User: What is the target, and where does the binder sit on it?

Target sequence: MKYRLLKGYKYELLRFVKVATGLPHAFKIDTQYIVLHDGVLLVRKHYAWDGASGIFTVDTKTFMRGSLVHDCLYQLIREGYLPREIYRRYADKILREICLQDGMNRFRAWYVYKAVRMFGKKSSMPRKNPRGRIVEI

Starting minibinder, 68 residues: YDEEEAYFRPVLELFESEDAREFVRRFLRRLRRAVEASGLSYDEEERYMDGRFEEFQREFERRFRGRQ

A model of the two together, with the target as the first chain:
């Protein structure tokens, strides 16, 4: 995964990301940056997200892929492509699963999940922002 | 490495009041230590953490009325 640090807590994706999800194949979504087809989520380069706020600042290697997917699914919910309550819970669960797959400690992954369940993610919109340092994981 | 201040600071900043931050900090610190010392299986850890979180959530709401 390759991304650029923007101003503040914002990141810009520099290489596309593809993640198999358990989402129903009936969802066929194609937006400027986010594709969901046959249960596979594809995020195009230049997608921007607020990955650094809240729980995101520690051990970025284990967190960034999960946070990207989580932000994308919340974006699709906000834009009306996915029903809110079922797929917000799904997005929160897959964040934890991806973080664990990427080597996150079990306790941290647990409280990351609880935090997003309890507070929900604040609105994060994809947008272009001033460029910062490039990070490659 | 992973000291709790570094791990918890971003979560703590979701809360506006310092009293709420301290309440959350104490809970997470205490829970982390209990789990690390426990010897529980993964499934037992999960139940333990979830049960303690449910108690915490009720106490938090009683004291802070669901503030962020």
């Amino acid at each position: 995964m390759k991304y650029r640090l923007l101003k503040g807590y914002k990141y810009e994706l520099l290489r596309f990301v593809k993640v198999a999800t358990g989402l129903p194949h009936a969802f066929k979504i194609d937006t400027q940056y986010i594709v969901l087809h046959d249960g596979v989520l594809l995020v195009r380069k230049h997608y921007a997200w607020d990955g650094a706020s809240g729980i995101f600042t520690v051990d970025t290697k284990t967190f960034m892929r999960g946070s990207l997917v989580h932000d994308c699914l919340y974006q699709l919910i906000r834009e009306g492509y996915l029903p809110r309550e079922i797929y917000r819970r799904y997005a929160d669960k897959i964040l934890r699963e991806i973080c664990l797959q990427d080597g996150m400690n079990r306790f941290r992954a647990w409280y990351v999940y609880k935090a997003v369940r309890m507070f929900g993610k604040k609105s994060s919109m994809p947008r272009k922002n001033p460029r910062g340092r490039i990070v490659e994981i | 490495y992973d000291e709790e201040e570094a791990y918890f600071r971003p979560v703590l900043e979701l809360f506006e009041s310092e009293d709420a931050r301290e309440f959350v900090r104490r809970f997470l610190r205490r829970l982390r230590r209990a789990v690390e010392a426990s010897g529980l299986s993964y499934d037992e850890e999960e139940r333990y953490m979830d049960g303690r979180f449910e108690e915490f959530q009720r106490e938090f709401e009683r004291r802070f009325r669901g503030r962020q």

Model: The target is a DUF1353 domain-containing protein from a marine sediment metagenome, possibly just one domain of it. Its site is mostly helical, with aromatic and nonpolar residues such as F107, W110, Y111, M118 and F119, the positively charged R96, R106, R108 and K114, and a loop running from I55 to V58. Every structure and binding outcome here is computed rather than measured.

User: What does the binder mutation R32L do?

Model: R32L leaves computed binding about the same. In helix 2, arginine and leucine both rest against target F107, which suggests that this contact needs no charge. The starting design is kept.

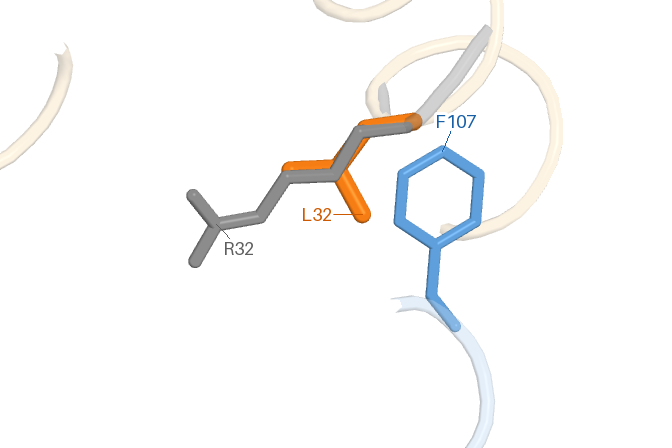
R32L beside target F107, with the old side chain gray, the new one orange and the target's residues blue. Dashes in these pictures mark polar contacts in a single prediction; the discussion ignores those that don't recur across predictions.

User: What about Y1M, F27I and L31I together?

Model: This variant is inferior by the score and is dropped. Beforehand, binder Y1 has no stable contact, while in helix 2, F27 grazes target W110 and L31 lies against F107 and W110. The variant cannot be placed reliably. Isoleucine's branching may suit this aromatic patch poorly, but no mutation is isolated.

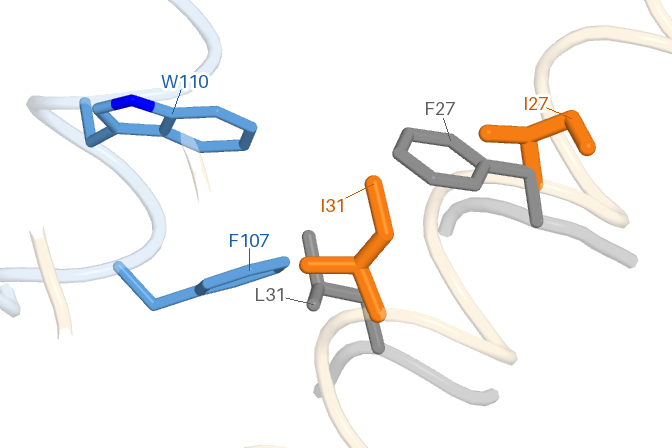
L31I and F27I with target F107 and W110.

User: How does D50K fare?

Model: Computed binding goes down sharply with D50K, so aspartate stays. From helix 3, D50 hydrogen-bonds to target W110 and forms a salt bridge with K114. With lysine, the binder's position becomes uncertain, plausibly because lysine cannot accept that hydrogen bond and repels K114.

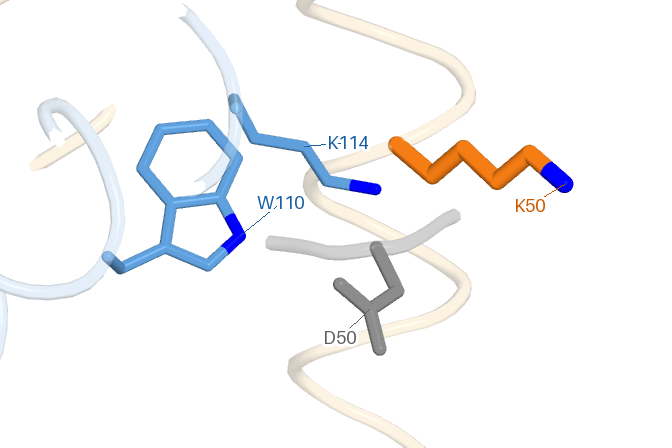
D50K with target W110 and K114.

User: And Y42Q?

Model: Y42Q makes little difference by the score and is not adopted. The tyrosine, in helix 3, lies against target R106 and hydrogen-bonds to it. Glutamine keeps the contact without the bond, so that bond appears dispensable.

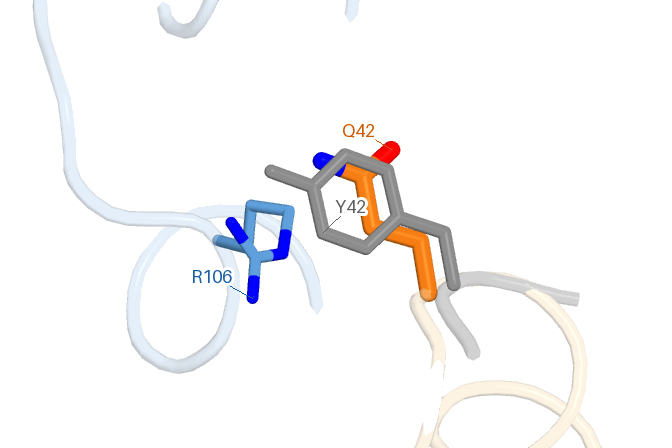
Y42Q beside target R106.

User: What happens with F60Y?

Model: F60Y is predicted to improve binding, and this variant becomes the best design so far. Neither residue at this helix 3 position touches the target consistently. Elsewhere, binder Y7 gains a backbone hydrogen bond to target R108, but the contacts do not explain how the added hydroxyl helps.

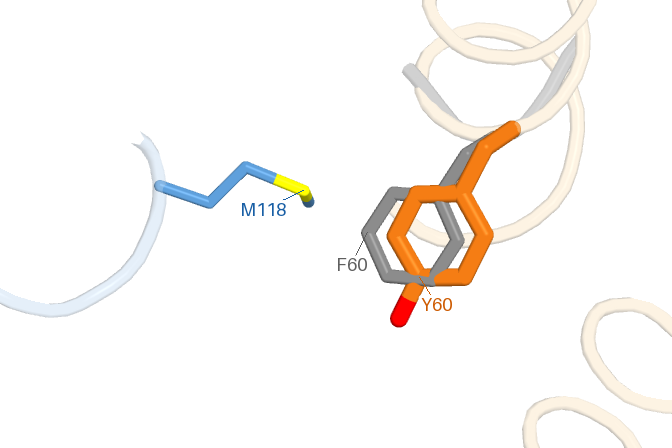
F60Y with target M118.

User: What do F27H, E46R and D50S do on that background?

Model: Together they are predicted to impair binding severely, and are discarded. In the best design so far, binder F27 leans on target W110, E46 in helix 3 pairs with target R96, and D50 engages target W110 and K114. No dependable placement emerges for the variant. Removing acids that face positive residues is a likely cause, though F27H may contribute.

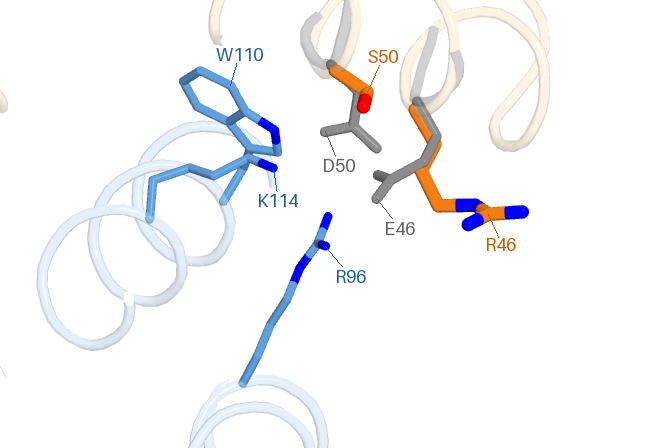
D50S and E46R, overlaid on the earlier pose, with target R96, W110 and K114.

User: What about M49A?

Model: M49A is far inferior by the score, so methionine remains. It reaches from helix 3 to target F107 and W110, whereas the alanine variant has no clear docking position. Alanine is probably too short to fill the space against those rings.

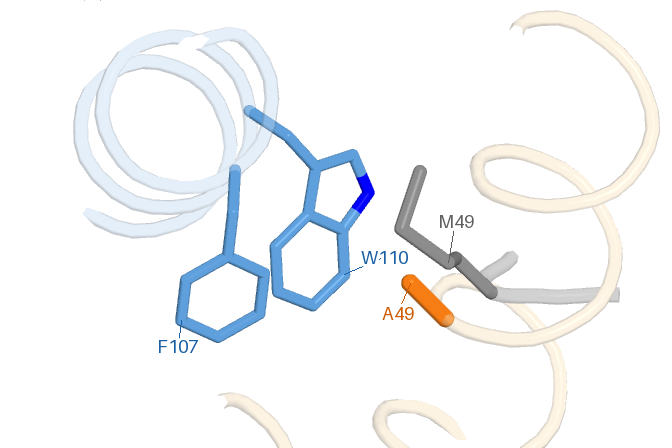
M49A with target F107 and W110.

User: How does L14P compare?

Model: Computed binding holds roughly level with L14P, and the best design so far stands. The leucine, in a binder loop, touches target I55 and F119, while proline makes no lasting contact. Binder Q57 newly meets target M118, which may offset the loss.

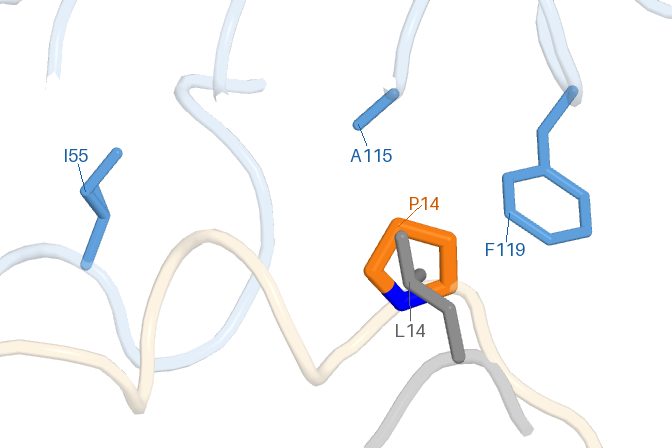
L14P with target I55, A115 and F119.

User: And L14F, L28Y and E46K combined?

Model: Computed binding goes down steeply, and the set is left behind. Before the change, binder L14 contacts target I55 and F119, L28 in helix 2 brushes target F107, W110 and Y111, and E46 pairs with target R96. Afterwards the binder's placement is unreliable. Lysine may repel R96, or the larger rings may crowd the interface.

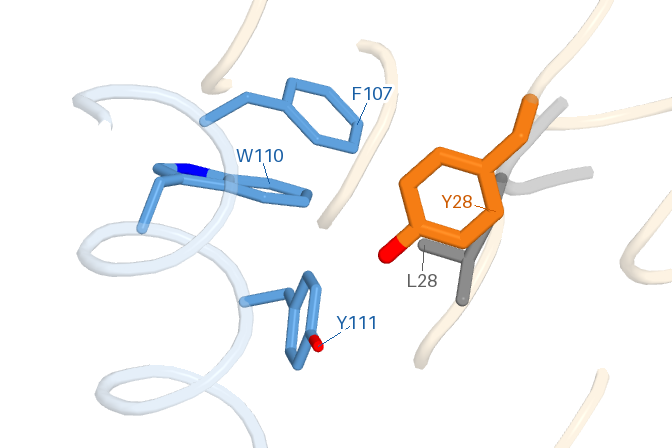
L28Y, overlaid on the earlier pose, with target F107, W110 and Y111.

User: What does F27Y do alone?

Model: F27Y is predicted to impair binding greatly, so phenylalanine is retained. Its ring sits against target W110, and with tyrosine the complex is no longer modelled with confidence. The only addition is a hydroxyl, suggesting that this spot lacks room for it or a polar partner.

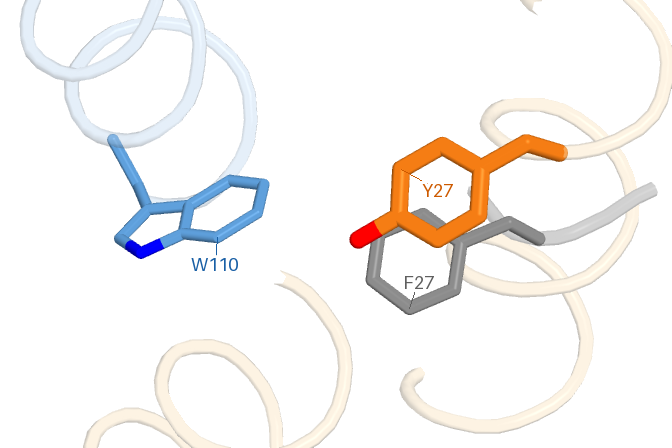
F27Y beside target W110.

User: What about F27M, L31P and E46K?

Model: By the score, this variant is far inferior, and it is set aside. Binder F27 and L31 previously cover target W110, L31 also meets F107, and binder E46 pairs with target R96. The new arrangement is too uncertain to read contacts from. Proline could disrupt helix 2, and the charge at 46 is again reversed. Each variant with that reversal fares badly, but each also carries other mutations.

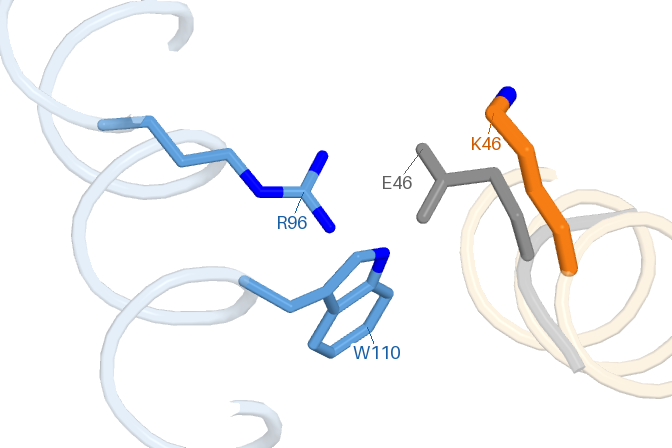
E46K, overlaid on the earlier pose, with target R96 and W110.

User: How does Y7E fare?

Model: Computed binding goes up with Y7E, which joins F60Y in the best design so far. The tyrosine, in helix 1, hydrogen-bonds to target N105 and lies against R108 and Y111, with backbone hydrogen bonds to both. Glutamate gives up the hydrogen bonds to N105 and R108, but still touches R108 and forms a salt bridge with it. It keeps the backbone bond to Y111 and adds a side-chain one, while binder L28 settles against Y111. Complementing the arginine's charge probably helps.

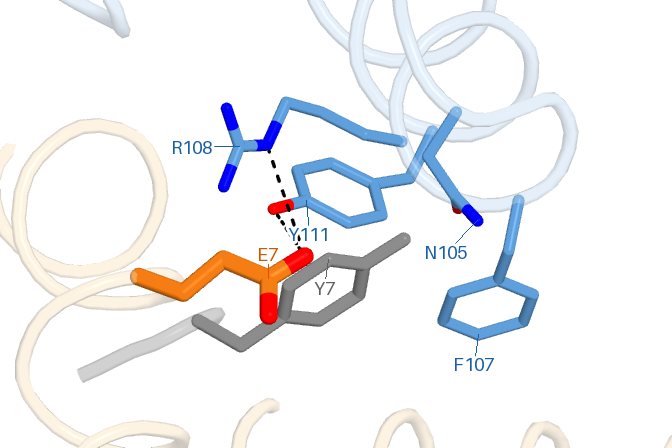
Y7E with target N105, F107, R108 and Y111.

User: What happens with L14P, L31V and F56W?

Model: The combination is superior by the score, and all three are carried forward. Binder P14 keeps leucine's contacts with target I55 and F119 but loses the one with target F56. Binder V31 holds target F107 and lets go of W110. The binder's own F56, in helix 3, has no persistent contact, whereas W56 reaches target M118. The larger ring may explain the gain, since L14P alone is neutral on an earlier background, but the credit cannot be assigned.

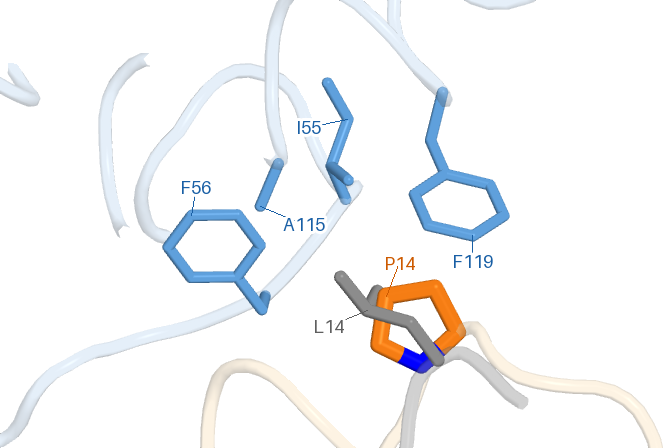
L14P with target I55, F56, A115 and F119.

User: And D50E?

Model: D50E sends computed binding down a long way and is not kept. Like aspartate, glutamate hydrogen-bonds to target W110 and forms a salt bridge with K114, so the contacts do not account for the drop. The longer side chain may have to strain to reach the same partners.

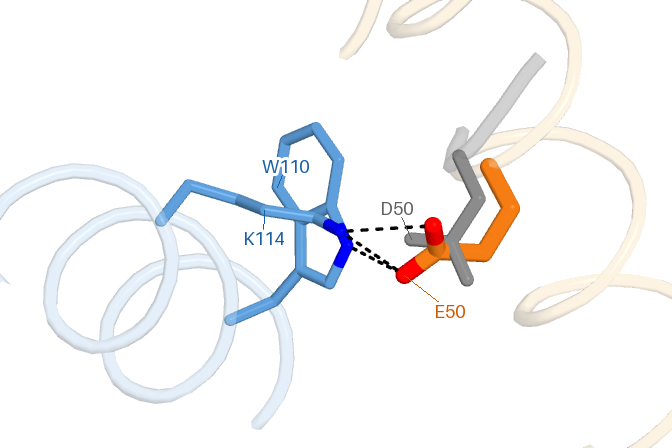
D50E with target W110 and K114.

User: What do Y42L, E45Q and R47E do together?

Model: These helix 3 mutations are predicted to impair binding, and none is adopted. Binder L42 touches target R106 as tyrosine does, and Q45 hydrogen-bonds to R106, which E45 only skims. Position 47 has no regular contact either way. The binder shifts: its L28 gains target F107 and its Q57 gains target M118, while its E7 loses a hydrogen bond to target Y111 and its F15 loses M118. That exchange may be unfavorable.

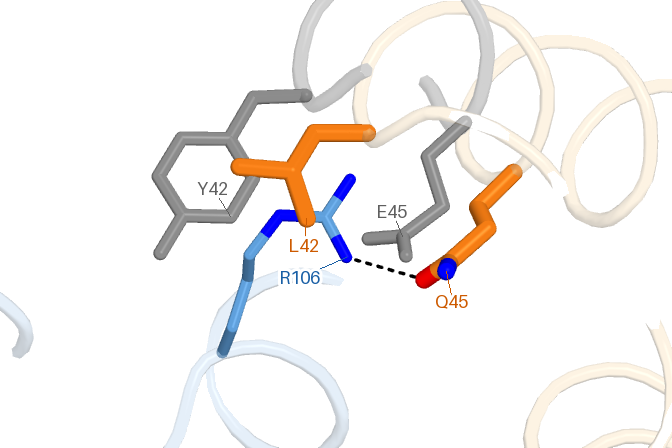
Y42L and E45Q beside target R106.

User: What about Y42L by itself?

Model: Y42L is inferior by the score, so tyrosine stays. Both residues lie against target R106, leaving no obvious explanation in the contacts. Since glutamine is tolerated in the starting design, a side chain with a polar end may suit the arginine better. Y42L could also account for the preceding variant's decline.

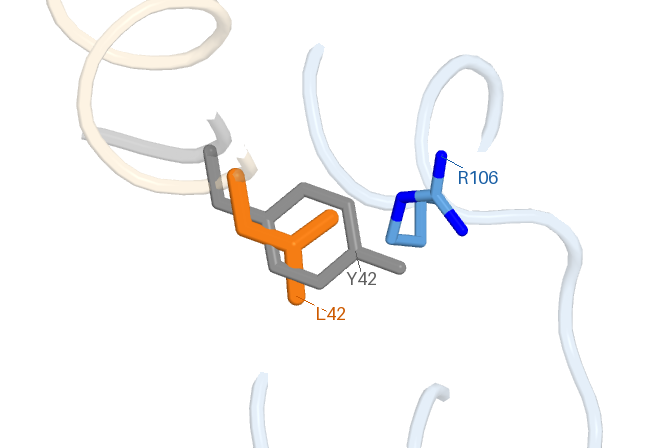
Y42L beside target R106.

User: Which design is best overall?

Model: It is the one carrying Y7E, L14P, L31V, F56W and F60Y. It is far superior to the start by the score, and its interface is predicted with confidence. In this model, binder Y60 also touches target M118.

Final sequence: YDEEEAEFRPVLEPFESEDAREFVRRFLRRVRRAVEASGLSYDEEERYMDGRFEEWQREYERRFRGRQ

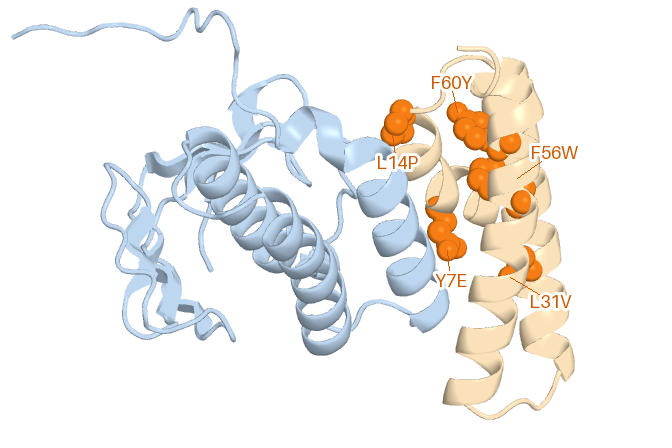
The whole final complex, with the target pale blue, the binder pale orange and side chains that differ from the start as orange spheres.

User: What does this target want from a binder?

Model: The predictions favor a closely fitted nonpolar surface with acids facing the target's positive residues. Binder F8, V11, F27, L28, V31, M49 and F53 cover the patch formed by target F107, W110 and Y111. Position 27 prefers phenylalanine to tyrosine, and 49 appears to need a long nonpolar side chain. Binder P14 and F15 meet target F119, while the aromatic F15, F53, W56 and Y60 gather around target M118.

The favored acids are glutamate at 7, near target R108 and Y111, aspartate specifically at 50, against target W110 and K114, and probably glutamate at 46, opposite target R96. Position 32 tolerates leucine, and 42 tolerates glutamine.

The predictions argue against lysine or glutamate at 50, alanine at 49, tyrosine at 27 and leucine at 42. Positive charge at 46 and proline within helix 2 also look best avoided, though that evidence comes only from combined mutations.